# Interface replacements in a minibinder against an antibiotic biosynthesis monooxygenase

The target was an antibiotic biosynthesis monooxygenase from Actinomycetes.

Target sequence: MIVRLWRAAVLTGQELEYDAFARDVSQPMFEQQEGFRGVMFSRSGERCLVITLWADQASLETLAASPRYHETVKRISALIQPETTTEVYEVQGGNLTGTSRTG

Starting binder sequence: SSEIDKAVKKFQAELDKIIEKHKDAESPKGALDEFRAAQAKLFAAVRKADPGLSEEAIEKLWINASDAFFEVFPLEY

Predicted complex (target, then binder):
Amino acid sequence: MIVRLWRAAVLTGQELEYDAFARDVSQPMFEQQEGFRGVMFSRSGERCLVITLWADQASLETLAASPRYHETVKRISALIQPETTTEVYEVQGGNLTGTSRTG
Amino acid sequence: SSEIDKAVKKFQAELDKIIEKHKDAESPKGALDEFRAAQAKLFAAVRKADPGLSEEAIEKLWINASDAFFEVFPLEY
């Protein structure tokens, strides 16, 4: 399993628009992708951290080729500073426990 | 409309200039700043030509017109 960390800064004053975009656009886009395993959208002020979980590296390659992903990337570019970082790690173990807010 | 088509062609021509100006830059920041300015001009021209056009429809216009720009300045998400 693969974890992908995406970091960016939201444009000043666009935080609520970014949160709505993440909920209504980014999340459904990720959820439809083959090999998708989870996503977390998080912020500290204007600093964003998006964590996505994927079955394998091939799933990330499929995401990168997806037309819907490319459209989402174009749209989010209006809400963020261009300086973004991406890190990819192989999951070595662990679990997620506790409070799911989904029914 | 022919006014919307004209505005889109102007936007595409502006993007071509931005690409040429910034293709060798170390950072996409300058290109993206100018892209946002070009988007604002497109939005204003389209709103003037068709005040009732939805934001979603205007979004489709610039999304469909910007493939070349994002091939030169790709972003990850």

All structures and changes in binding described here were predicted by computation, and none was measured.

## The target's Q81–E83 loop and adjoining helix

Round 1 applied K29N+F70D to the starting design, the initial template. Binder K29, in helix 2, had rested against target P82, and binder F70, in helix 3, against target K74. If tested, the variant would be expected to fall far behind the template, which was kept. No reliable binding arrangement emerged. Both replacements removed nonpolar surface, a plausible cause, but their effects could not be separated.

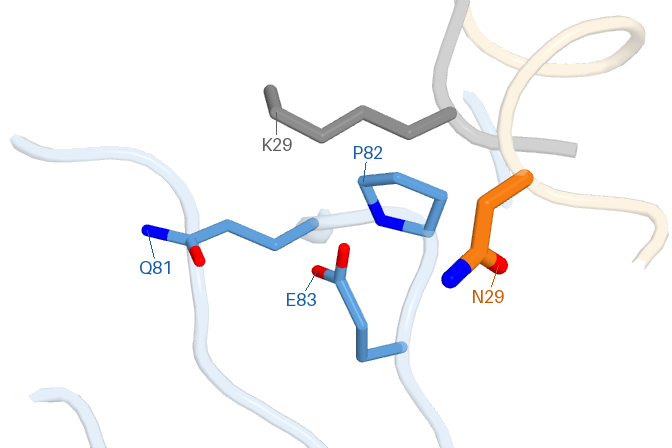
K29N near target Q81, P82 and E83, with the old side chain in gray, the new one in orange and target residues in blue. Here and below, any dashes link polar atoms that lie close in one sampled model; the description keeps to bonds found in a majority of the models.

Round 2 made the single replacement K29R at the lysine lying against target P82. In the modelled complex, the variant bound more favorably than the template and took its place. R29 kept the P82 contact while adding a hydrogen bond to target Q81 and a salt bridge with target E83. Arginine's longer reach and broad guanidinium group probably let it engage polar partners that lysine had missed.

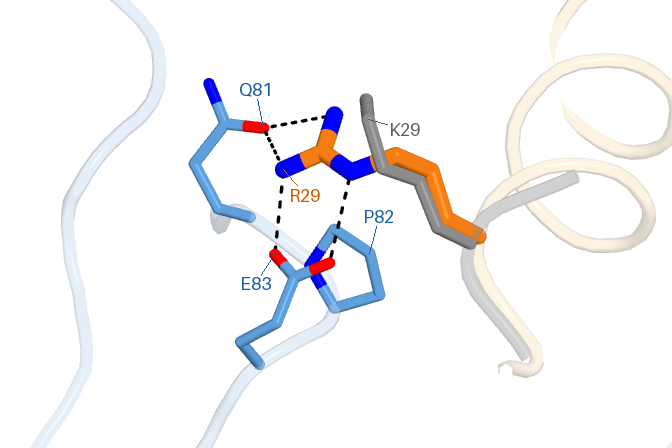
K29R beside target Q81, P82 and E83.

Round 3, R29P+E59N, changed that arginine together with binder E59, which formed a salt bridge with target R75. The pair was predicted to weaken binding and was set aside. P29 retained only the contact with target P82, and N59 scarcely reached R75. The loss of charge pairing at both sites was a likely cause, and proline may also have disturbed helix 2.

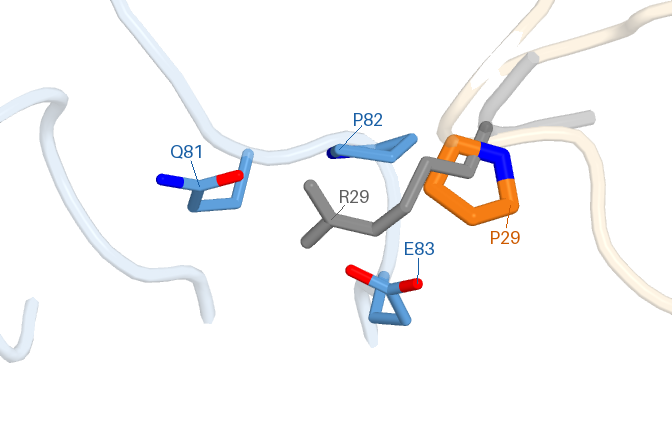
R29P beside target Q81, P82 and E83.

## The end of binder helix 3 and the tail

Round 4 combined F70D+L75S, at binder residues that lay against target K74 and S77, respectively. In this binder, the pair sharply reduced predicted binding and was not retained. The model could not place the variant with confidence. F70D had given a similar result in round 1, suggesting that the aromatic ring mattered more than a possible charge pair with K74, although it was never replaced alone.

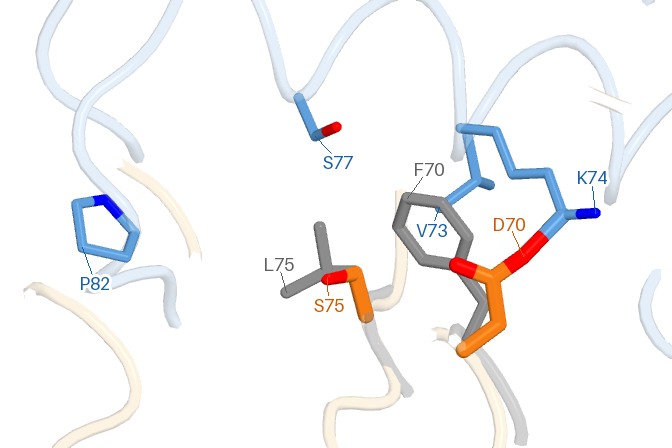
F70D+L75S with target V73, K74, S77 and P82.

Round 5 introduced L75A+Y77R. Binder L75 touched target S77, while binder Y77 nestled among target W6, S26, F30, Y69, T72 and I76. The tyrosine also hydrogen-bonded to target S26 and made backbone hydrogen bonds with target R4 and Y69. With this pair, computed binding became much worse, and the template stood. No dependable bound structure was obtained. A charged arginine probably suited the largely aromatic pocket poorly, though shortening L75 may have contributed.

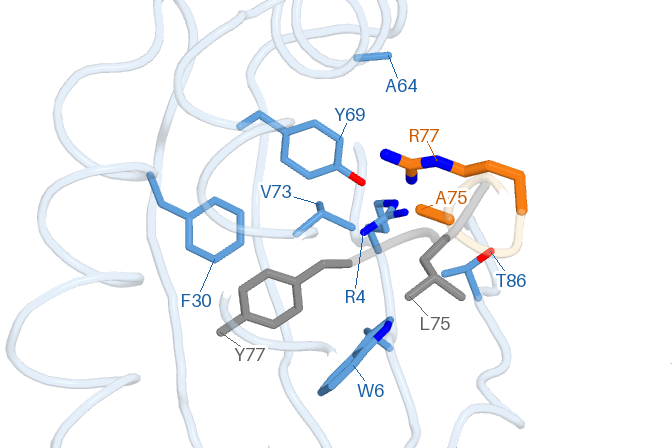
L75A+Y77R laid onto the earlier design's pose, with target residues including R4, W6, F30, Y69 and V73.

## Binder helix 2 and the preceding loop

Round 6 examined S27D, at a binder loop serine that only grazed target E83. The variant was predicted to trail the template by a wide margin and was dropped. D27 placed a carboxylate close to that of E83, so repulsion between like charges was the likely cause. Even a position with little contact could evidently be constrained by a nearby charge.

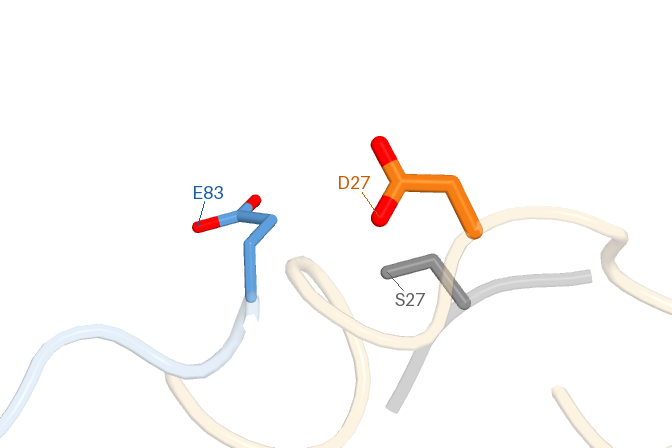
S27D next to target E83.

Round 7 made Q39R in helix 2, where the glutamine had no persistent contact with the target. The modelled variant bound more favorably and became the template. R39 lay against target A78. Elsewhere, binder P28 and L75 gained contact with target P82 and binder R29 settled against target Q81, while binder Y77 lost its packing with target Y69. The longer side chain seemed to extend the interface and may have slightly reseated the binder.

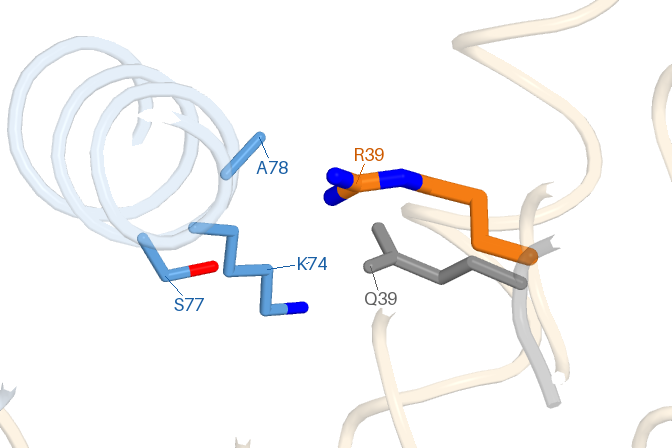
Q39R with target K74, S77 and A78.

Round 8, P28A+E59S, replaced the binder proline touching target P82 and the glutamate paired with target R75. It made essentially no difference to predicted binding, and the template was kept. A28 still touched P82, S59 had no lasting partner, and binder I63 gained contact with target E71. The E59 salt bridge therefore appeared dispensable here, unless the other changes offset its loss. This also pointed toward R29P as the main liability in round 3.

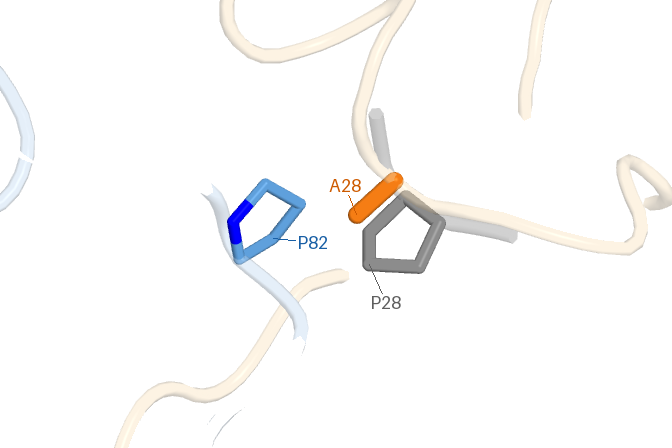
P28A against target P82.

Round 9 introduced R36V. Binder R36 lay against target L11 and A78 and hydrogen-bonded to the backbone of target S77 and I80. The replacement greatly reduced computed binding and was discarded. V36 made no sustained contact, and binder S27 lost a hydrogen bond it had by then formed with target E83. Binder P28 and R29 also lost their packing with target P82 and Q81, respectively. Valine is short and has no side-chain hydrogen bond donor, so it probably released an anchor that supported these neighboring contacts.

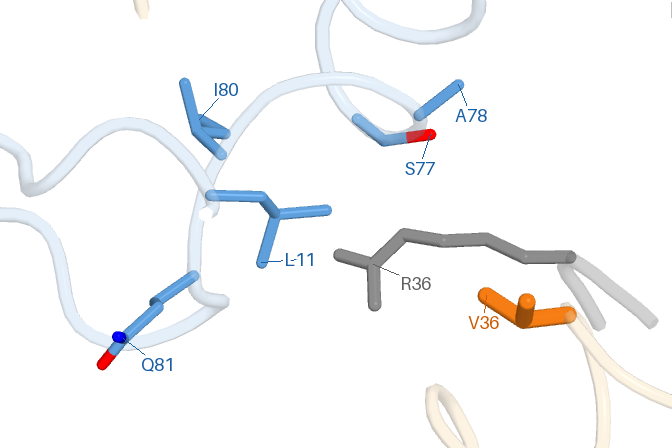
R36V with target L11, S77, A78, I80 and Q81.

## The binder's tail and helical faces

Round 10 combined R29K+E76V. Binder R29 engaged target Q81, P82 and E83, while binder E76 made a hydrogen bond to target T86 and a backbone hydrogen bond with target W6. For this pair, predicted binding worsened, and the template stayed. K29 kept only the P82 contact, and V76 only the backbone bond. Reversing round 2 could have explained the decline by itself, leaving the cost of E76V uncertain.

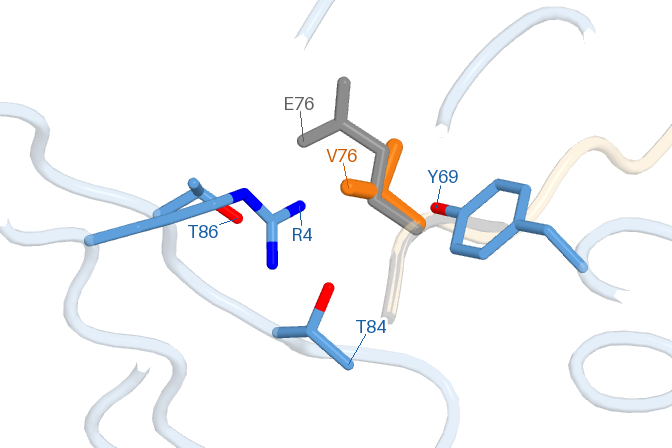
E76V with target R4, Y69, T84 and T86.

Round 11 applied S66Y+L75S. Binder S66 just brushed target K74, whereas binder L75 sat against target V73, S77 and P82. In a test, the variant would be expected to finish far behind the template, so it was not kept. Y66 lay along K74 and hydrogen-bonded to S77, but S75 only skimmed target V73, S77 and T84. Binder F35 and W62 gained contact with target A78, as did binder F70 with V73. However, W62 left target K74 and R75, and binder S27 lost its bond to target E83. Loss of the leucine, rearrangement around the bulky tyrosine, or both may have outweighed the added contacts.

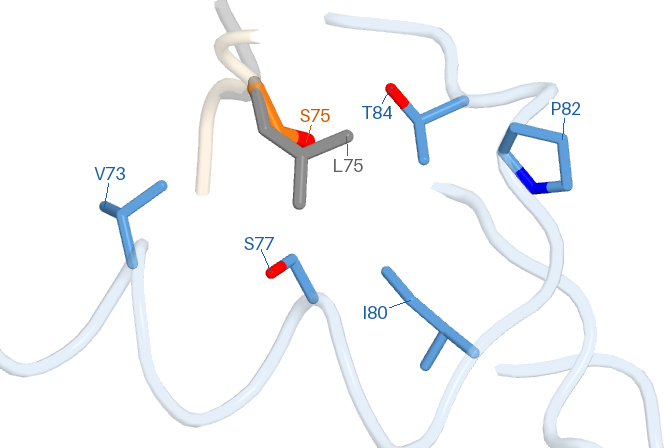
L75S with target V73, S77, I80, P82 and T84.

Round 12 made R39M at the binder arginine resting on target A78. In the computed complex, the variant bound less favorably than the template, and R39 was retained. M39 formed no stable contact. Since glutamine had also failed to engage the target, this position appeared to benefit from arginine's reach, or possibly its charge, more than from hydrophobicity.

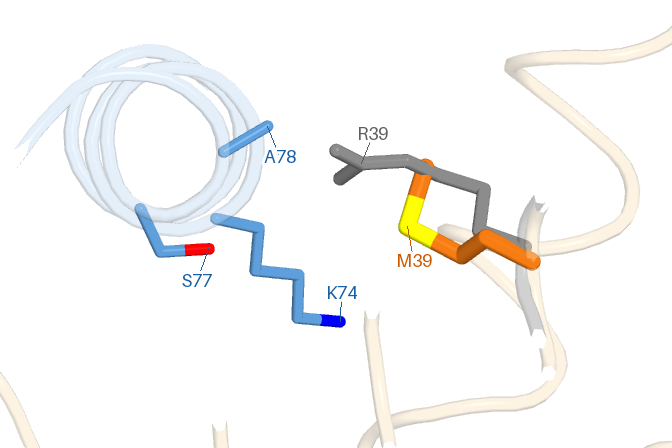
R39M with target K74, S77 and A78.

Round 13, R36F+R39F, replaced both binder arginines touching target A78, including the one bonded to the backbone of target S77 and I80. The pair was predicted to make binding much weaker and was rejected. The complex could not be modelled with confidence. Phenylalanine could not have supplied the side-chain hydrogen bonds of R36, consistent with round 9, but the share due to each replacement was unknown.

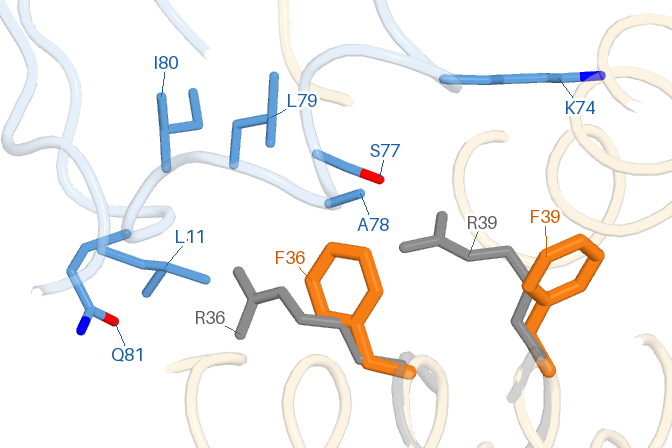
R36F+R39F laid onto the earlier design's pose, with target residues including L11, S77, A78 and I80.

Round 14 examined L75V alone, at the tail leucine contacting target V73, S77 and P82. In this binder, it cut predicted binding severely, and L75 stayed. V75 reached only V73. Packing was also lost between binder R29, R36 and F70 and target Q81, L11 and S77, respectively, although binder I63 gained contact with target E71. Hydrophobicity alone seemed insufficient, and leucine's length probably bridged the target's helix and loop. The poor predictions for variants carrying alanine or serine here fitted that reading.

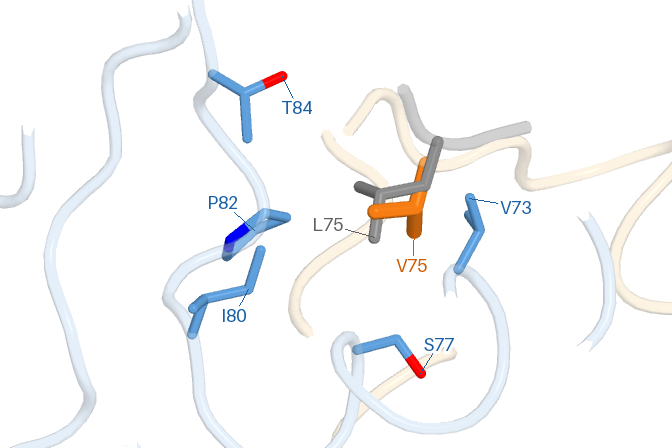
L75V with target V73, S77, I80, P82 and T84.

## The target surface from E71 to P82

Round 15 introduced W62F+I63V in helix 3. Binder W62 lay against target K74 and R75, while binder I63 touched R75 and made a backbone hydrogen bond with K74. With these replacements, modelled binding improved, and both entered the template. F62 contacted K74, and V63 contacted target E71, K74 and R75. Salt bridges appeared between binder E56 and target R75 and between binder K60 and target E71, and binder E59 gained packing with R75. The smaller side chains may have let helix 3 fit this charged surface better, although neither could be credited alone.

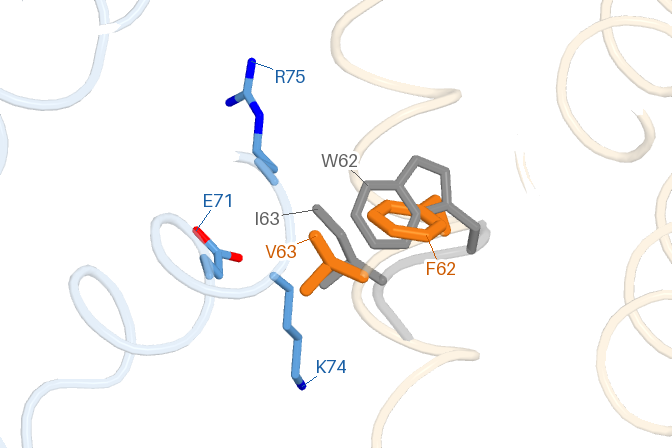
W62F+I63V with target E71, K74 and R75.

Round 16 combined L32F+E55K. Binder L32 touched target P82, and binder E55 had no regular partner on the target. The variant was expected to come out ahead of the template and was carried forward. F32 spanned target S77 and P82, K55 formed a salt bridge with target E17, and binder R29 regained a hydrogen bond to target Q81. Both the broader ring and the charge reversal were plausible contributors, but they were not examined separately.

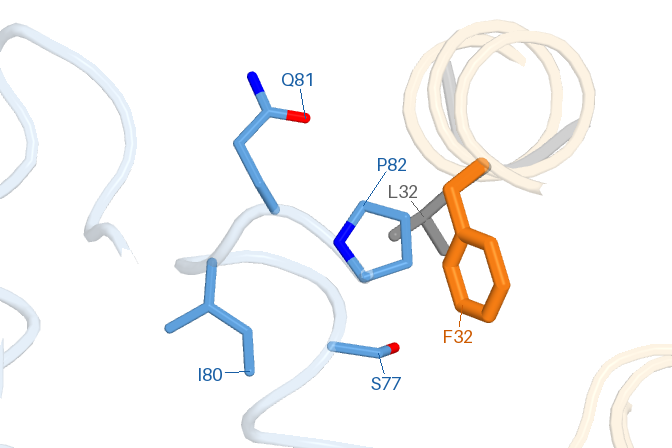
L32F with target S77, I80, Q81 and P82.

Round 17 made P28K at the binder proline lying against target P82. The modelled variant bound about as favorably as the template, which was retained. K28 preserved the P82 contact, while hydrogen bonds from binder S27 to target E83 and from binder R29 to target Q81 disappeared. The contacts did not explain why these losses cost so little. Together with round 8, the result suggested that position 28 tolerated quite different side chains.

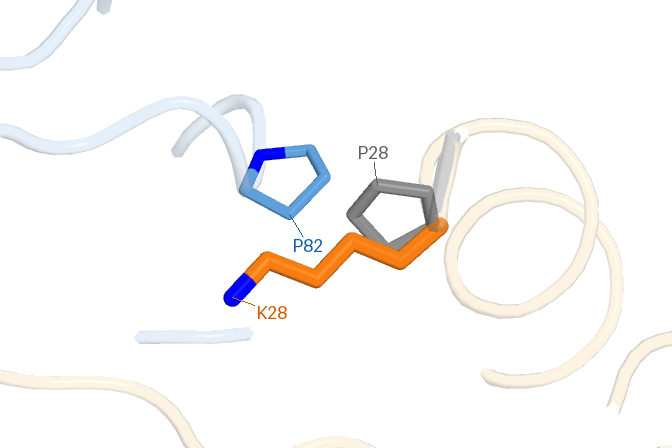
P28K against target P82.

## The interface as a whole

The best design was that of round 16, carrying K29R+L32F+Q39R+E55K+W62F+I63V. Its predicted binding was far better than that of the starting design, and its interface was modelled with confidence.

Final binder sequence: SSEIDKAVKKFQAELDKIIEKHKDAESPRGAFDEFRAARAKLFAAVRKADPGLSKEAIEKLFVNASDAFFEVFPLEY

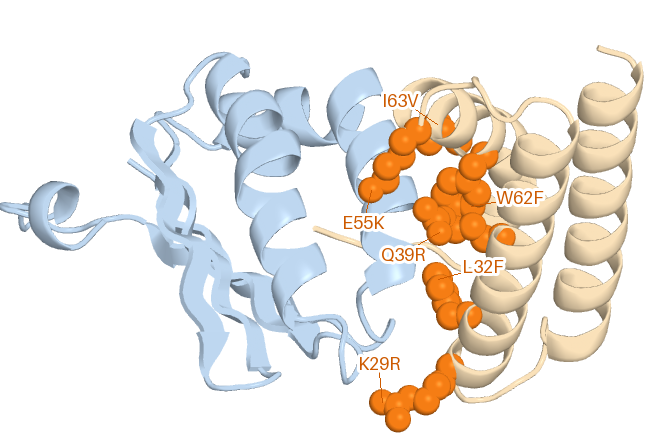
The final complex, with the target in pale blue, the binder in pale orange and side chains that differ from the start as orange spheres.

In binder helix 2, the predictions favored arginine at 36 to bond to the target backbone, at 29 to engage target Q81 and E83, and at 39 to reach target A78. In the tail, they favored leucine at 75 to span target V73, S77 and P82. Each of these preferences was supported by a single replacement.

Paired replacements gave less direct support for binder Y77 in the pocket around target W6 and F30, binder F70 against target K74, and binder F32 over target S77 and P82. Along helix 3, the favored design combined the smaller hydrophobic residues F62 and V63 with complementary charges: lysines facing target E17 and E71, and acidic residues facing target K74 and R75. Binder positions 28 and 59 appeared more permissive.

The predictions disfavored a negative charge at binder position 27, shorter side chains at 29, 36, 39 or 75, and variants that put charged residues in place of the aromatic rings at 70 or 77.